Designing a nanobody against a bacterial YlxR family protein

The target, a YlxR family protein: MERTCLVTKTKAHPSALLRFTVQNGQLVFDETFKASGRGGYVLKDKVALEKLPKLAGKIAYFLKKKKVEVSLDELEKVKAQALIN

The starting nanobody, numbered sequentially along its chain: EVQLVESGGGLVQPGGSLRLSCTASGMVINILEIGWYRQAPGNQRELAATINDYGILTYADSVKGRFTISRDKNTVYLQMNSLKPEDTAVYYCHLIIRRTPTRIVYYWGQGTQVTVSS

Backbone model:
């Protein structure tokens, strides 16, 4: 089942996407795609991932949350891991 | 914790004016950006006007020359003049703060309805 990237608006298979959710008011990377709740998706693409911190508010709005906290250092770890390939 | 309180919405005739206000209360520190987004029925939420921590103002092209954003400490105002039916939307206060060097927090208000109709 394809999902739409929140940054690029491109549809892709989940294997090409990172899934994020909001847990306890924090943006969390859902590596296994098993976290409950609505998810936001971002392409495993250098350009899309570099824009992610600026789009956290858009992710919060898409996930219907009034507050989202983002850890920039955790996002850097996710970006580094996702771009190994 | 931070709360956003919006006011100033309402019904107005085309060509009229409204002034929105949004006050951020609570532990409001290190504001990176504050301002207004709007969402018309059936559309995505879009930027209307914002002020960042360098004092740089950003307006959507559709509102330039008609809307003026201003800030006084933790309160942001949006003066909306020459209102048009296409300005009809829910206007959301948006706040971005830096809690620590690596932690950013994004807040949305509950929204205030602006309706421009004869």
């Amino acid at each position: 089942m394809e999902r739409t990237c929140l940054v690029t608006k491109t549809k892709a298979h989940p294997s090409a996407l990172l899934r994020f959710t909001v847990q306890n008011g924090q943006l969390v990377f859902d590596e296994t795609f098993k976290a409950s709740g609505r998810g936001g998706y971002v392409l495993k693409d250098k350009v899309a991932l570099e824009k992610l911190p600026k789009l956290a508010g858009k992710i919060a709005y898409f996930l219907k949350k009034k507050k989202v906290e983002v850890s920039l250092d955790e996002l850097e770890k996710v970006k580094a891991q996702a771009l190994i390939n | 914790e931070v709360q956003l309180v919006e006011s100033g919405g309402g019904l107005v005739q085309p060509g009229g004016s409204l002034r929105l206000s949004c006050t951020a209360s609570g532990m409001v520190i290190n504001i990176l950006e504050i301002g207004w987004y709007r969402q018309a029925p059936g559309n995505q939420r879009e930027l209307a006007a914002t002020i960042n921590d360098y004092g740089i103002l950003t307006y959507a092209d559709s509102v330039k020359g008609r809307f003026t954003i201003s800030r006084d400490k933790n309160t942001v105002y949006l003066q909306m003049n020459s209102l048009k039916p296409e300005d009809t939307a829910v206007y959301y206060c948006h706040l971005i703060i830096r809690r620590t060097p690596t932690r950013i927090v994004y807040y949305w208000g509950q929204g205030t309805q602006v309706t421009v109709s004869s």

All structures and outcomes here are computed predictions, and none has been confirmed by experiment.

1. What follows from two CDR3 edits, R to K at position 99 and Y to N at position 106? R99 lies near the target's like-charged K67, while Y106 touches its A56, G57 and V70 and hydrogen-bonds to the backbone of P53 and V68. Computed binding goes up, and this variant becomes the reference. K99 forms a salt bridge with the target's E69, and N106 keeps both hydrogen bonds while adding one to G57's backbone. Better charge pairing or reduced bulk could be responsible.

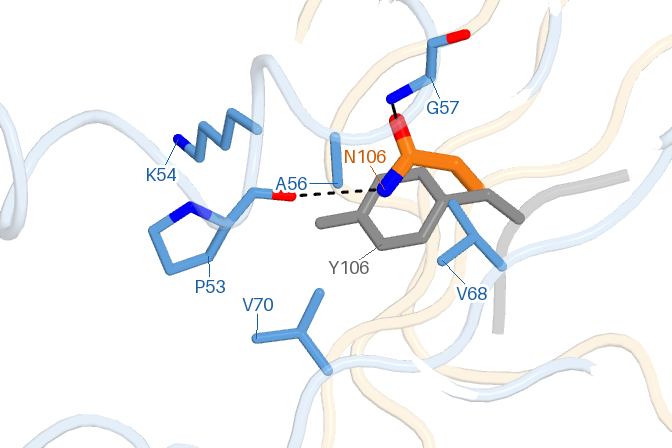
Y to N at position 106, with the old side chain gray, the new one orange and target residues, including P53, G57 and V68, blue. Only one of the repeated predictions is pictured each time, with dashes for its possible hydrogen bonds; the description keeps to bonds found in a majority of the models.

2. How about D to E at position 53, in CDR2, and R to K at position 103, in CDR3? The binder's D53 has no lasting contact, and R103 forms a salt bridge with the target's E69. The pair is expected to help and is carried forward. E53 only grazes the target's K54 and K103 keeps the bridge, so the contacts leave the gain unexplained.

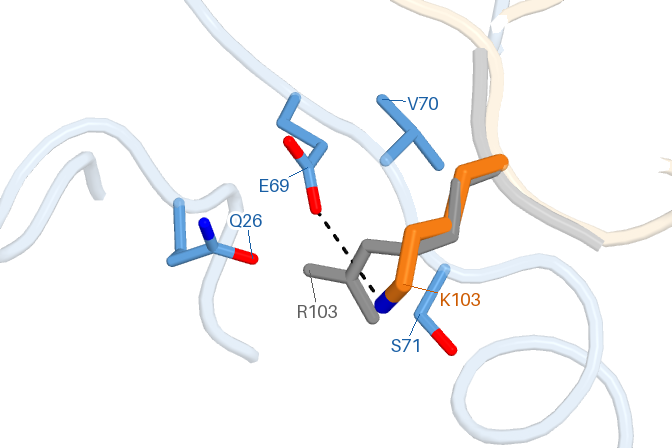
R to K at position 103, near the target's E69, V70 and S71.

3. What happens with R to Y at position 98 and N to D at position 106? R98 brushes the target's L72, and N106 hydrogen-bonds to its backbone at P53, G57 and V68. This variant is far inferior by the score and cannot be placed reliably on the target. Aspartate's side chain cannot donate hydrogen bonds as asparagine's does, and its charge may sit badly beside backbone oxygens.

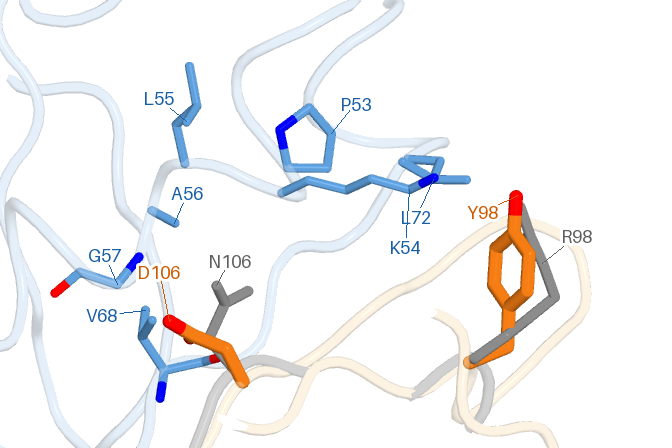
N to D at position 106 and R to Y at position 98, laid onto the reference's pose near the target's P53, G57 and L72.

4. How does the binder respond to N to L at position 106 and Y to N at position 107? N106 bonds to the target's backbone, and Y107 rests against its K67. The modelled interaction gets much weaker. L106 touches the target's K54, A56, G57, V68 and V70 but loses the bonds to P53 and G57. N107 hardly reaches K67, and the binder's K103 loses its bridge to E69. Leucine may be crowding the site.

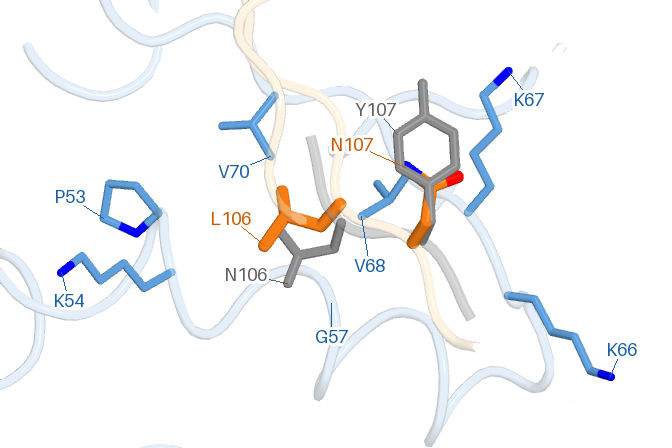
N to L at position 106 and Y to N at position 107, with the target's G57, K67 and V68.

5. What if N to L at position 106 comes with R to N at position 98? N106 bonds to the target's P53, G57 and V68, while R98 just reaches its L72. Computed binding drops steeply. N98 makes no consistent contact, and L106 meets A56 and G57 but stays hydrogen-bonded only to V68. Since Y107 is intact this time, suspicion falls on the leucine.

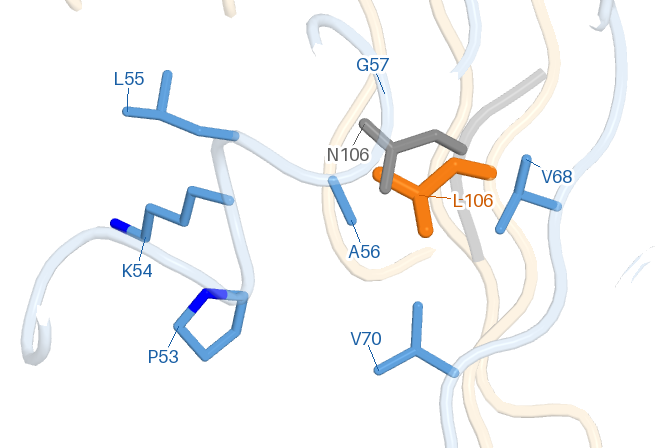
N to L at position 106, beside the target's A56, G57 and V68.

6. What comes of H to L at position 94 and N to A at position 106? H94 skims the target's K54 and G57, and N106 has its backbone partners P53, G57 and V68. The variant is superior by the score and becomes the reference. L94 lightly touches G57, A106 sits against A56 and keeps the V68 bond, and the binder's W108 gains contact with K66. Asparagine's extra bonds appear dispensable, and a small side chain may let the chains fit more closely, though L94 could also contribute.

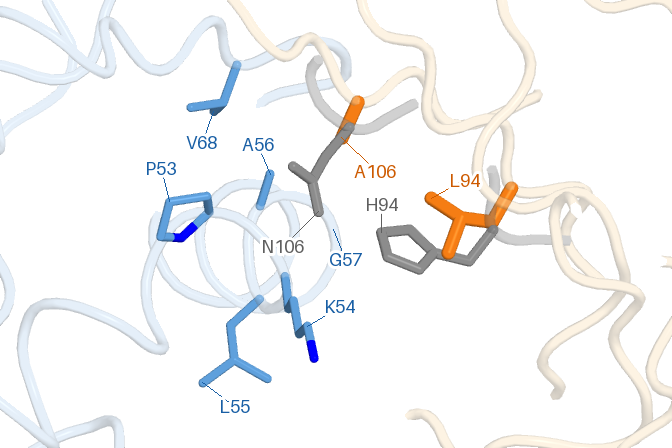
N to A at position 106 and H to L at position 94, near the target's K54, A56 and G57.

7. What is the effect of I to V at position 96 and A to I at position 106? I96 grazes the target's K54 and G57, and A106 touches its A56. These edits are expected to hurt badly. V96 loses touch, and I106 reaches G57 and V68 as well as A56. The binder's K103 parts from E69 and its W108 loses side contact with K66, suggesting that the added bulk disturbs the strand.

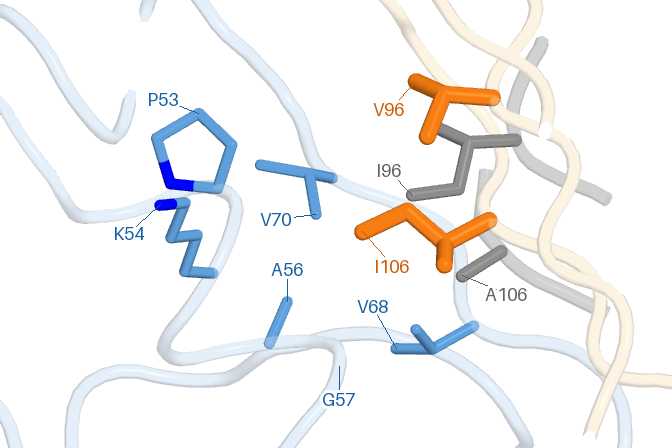
A to I at position 106 and I to V at position 96, with the target's K54, A56 and G57.

8. Where do T to K at position 102 and V to L at position 105 lead? T102 touches the target's D73 and pairs backbones with its L72, while V105 lies against its K67 and E69. The modelled interaction gets weaker. K102 gains a salt bridge with D73, but L105 leaves K67 and the binder's K99 loses its bridge to E69. Those losses probably outweigh the new charge pair.

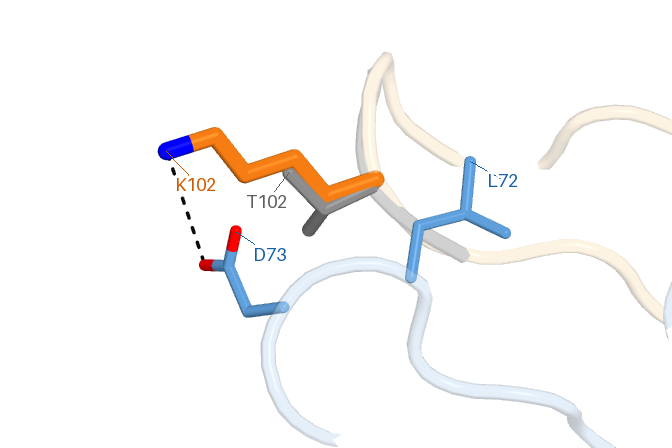
T to K at position 102, next to the target's L72 and D73.

9. How do K to T at position 103 and I to D at position 104 fare? K103 bridges to the target's E69, and I104 leans on its L72 while pairing backbones with V70. Computed binding goes down sharply. T103 touches E69 without a salt bridge, and D104 keeps the backbone bond but loses L72. An acid likely suits this nonpolar patch poorly.

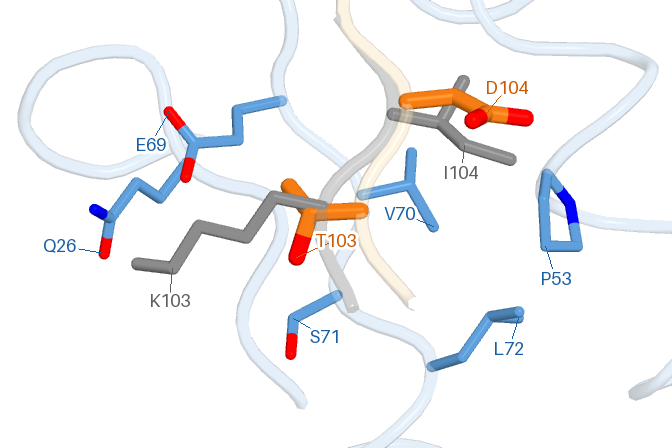
I to D at position 104 and K to T at position 103, near the target's E69, V70 and L72.

10. What about T to N at position 102 and I to L at position 104? T102 contacts the target's D73 and L72, and I104 its L72 and V70. The result is inferior by the score. N102 adds a hydrogen bond to D73 and L104 adds contact with the target's P53, although the binder's K103 lies less snugly against E69. The contacts offer no clear explanation.

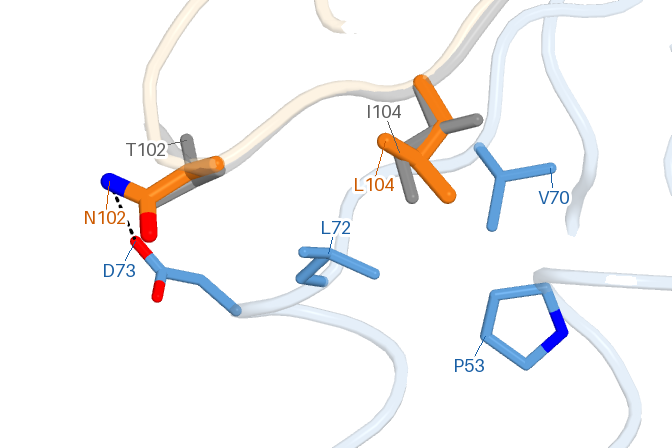
I to L at position 104 and T to N at position 102, beside the target's P53, L72 and D73.

11. What do K to S at position 103 and A to V at position 106 bring? K103 pairs with the target's E69, and A106 nestles against its A56. A large loss in binding is predicted. S103 makes only faint contacts, V106 extends to G57, and the binder's W108 no longer rests on K66. Both the missing salt bridge and the extra bulk are plausible causes.

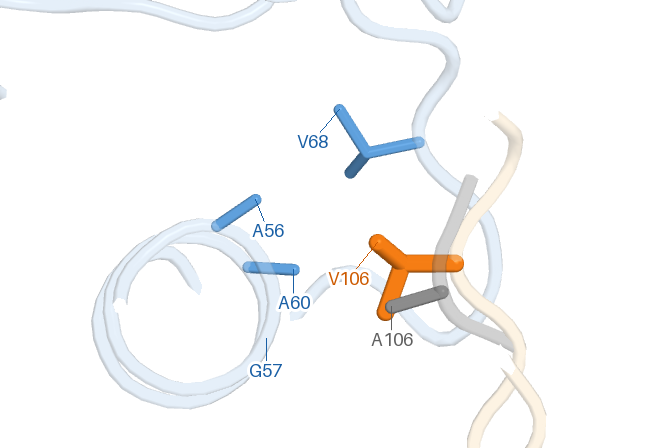
A to V at position 106, among the target's A56, G57, A60 and V68.

12. What results from T to A at position 102 and I to T at position 104? The old side chains touch the target's D73 and L72, respectively. The modelled interaction weakens greatly. The backbone bonds survive, but A102 loses D73 and T104 trades L72 for the target's P53. Backbone pairing seems to need support from the side chains.

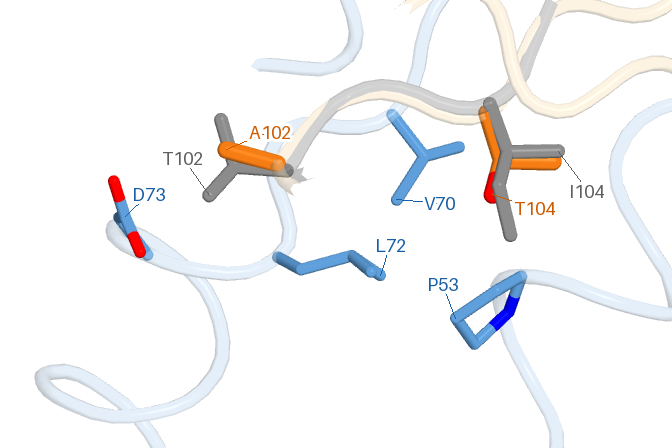
I to T at position 104 and T to A at position 102, with the target's P53, L72 and D73.

13. How does the design take P to I at position 101 and I to Y at position 104? P101 brushes the target's L72, and I104 rests on it. This combination is expected to hurt. I101 remains peripheral, while Y104 retains L72 and also reaches the target's P53. No lost contact accounts for the decline, though removing proline may loosen the loop.

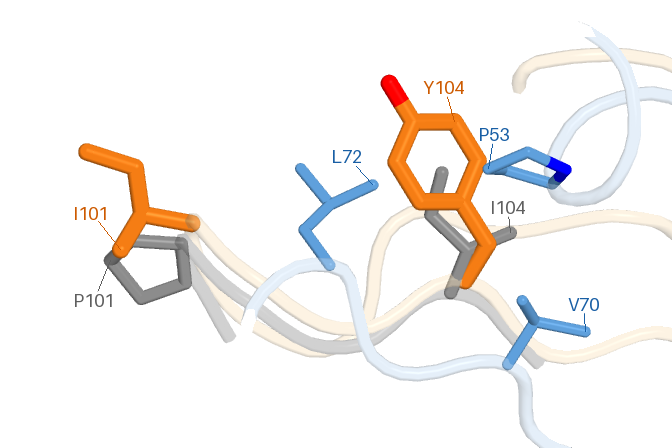
I to Y at position 104 and P to I at position 101, near the target's P53, V70 and L72.

14. What changes with I to S at position 104 and Y to H at position 107? I104 covers the target's L72, and Y107 lies along its K67. Computed binding falls a long way, and no dependable arrangement of the complex emerges. Both edits shrink the nonpolar surface, which may leave too little to anchor CDR3.

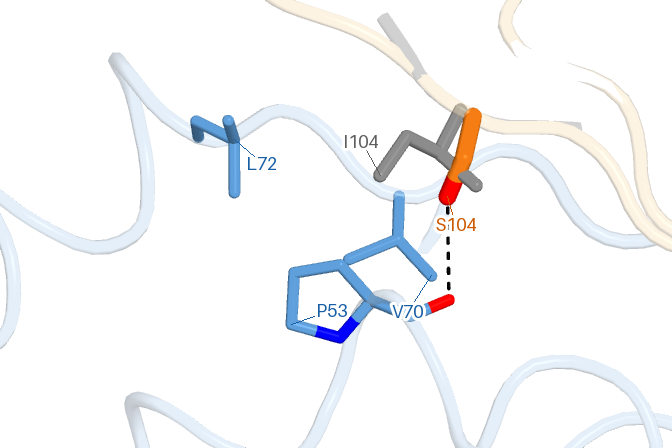
I to S at position 104, by the target's P53, V70 and L72.

15. What happens on making A to L at position 106 and Y to V at position 107? A106 touches the target's A56, and Y107 its K67. By the score, the variant is much inferior. V107 still meets K67, and L106 spreads onto G57 and V68. Crowding would fit the earlier results with leucine here, but losing the tyrosine ring may also matter.

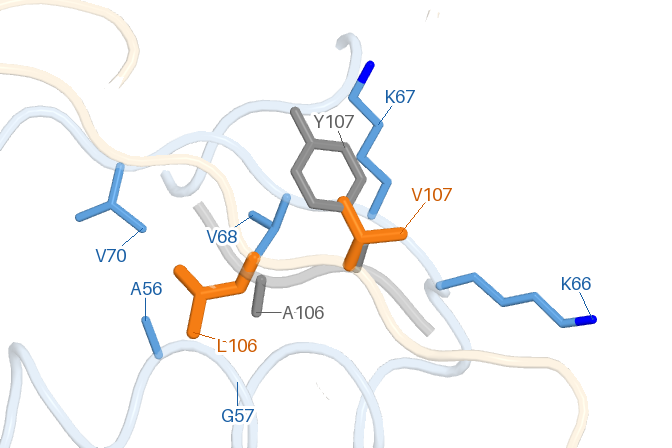
A to L at position 106 and Y to V at position 107, with the target's A56, G57, K67 and V68.

16. How do I to V at position 104 and V to D at position 105 turn out? I104 leans on the target's L72, and V105 spans its K67 and E69. The modelled interaction becomes far weaker. V104 keeps L72 and adds the target's P53. D105 bridges to K67 but also lies close to the negative E69, and that repulsion probably costs more than the bridge returns.

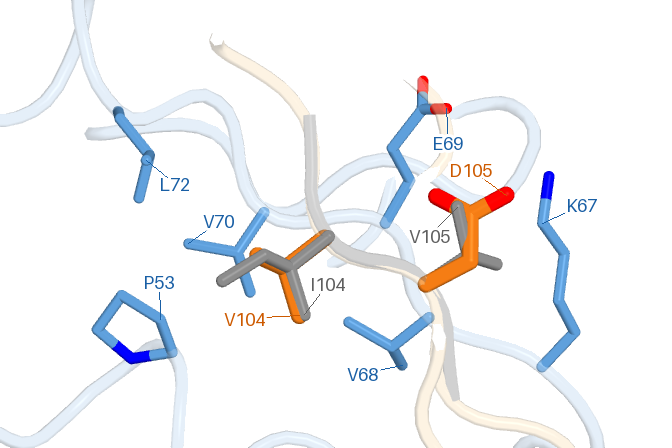
I to V at position 104 and V to D at position 105, beside the target's K67, E69 and L72.

The best design is variant 6, which carries E53, L94, K99, K103 and A106. It is far superior to the start by the score, and its interface is predicted with confidence.

Its sequence: EVQLVESGGGLVQPGGSLRLSCTASGMVINILEIGWYRQAPGNQRELAATINEYGILTYADSVKGRFTISRDKNTVYLQMNSLKPEDTAVYYCLLIIRKTPTKIVAYWGQGTQVTVSS

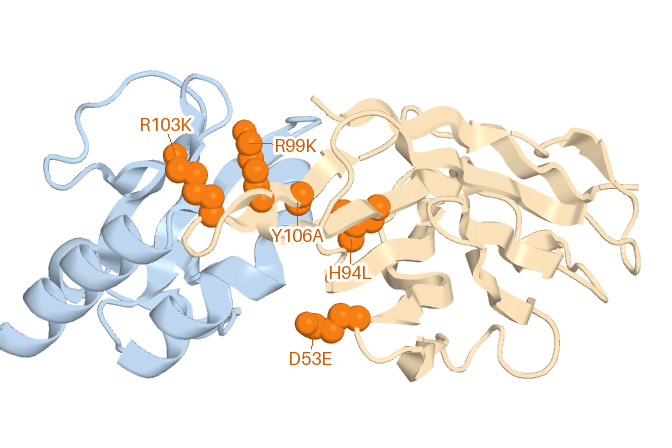
The final complex, with the target pale blue, the binder pale orange and side chains that differ from the start as orange spheres.

What does this target want from a binder? The predictions favor a strand running alongside its own, with binder positions 102, 104, 106 and 108 pairing backbones with the target's L72, V70, V68 and K66. The framework adds a salt bridge from E1 to the target's K67, while Q39, R45 and W108 gather around its Y61.

Because edits came in pairs, each side-chain preference is an inference. The predictions favor a small residue at binder position 106, ideally alanine, and isoleucine at 104 against the target's L72. They favor lysines at 99 and 103 facing its E69, threonine at 102 by its D73, and V105 and Y107 along its K67. They disfavor leucine, isoleucine or valine at 106, acids at 104 through 106, small polar residues at 104, and giving up the positive charge at 103.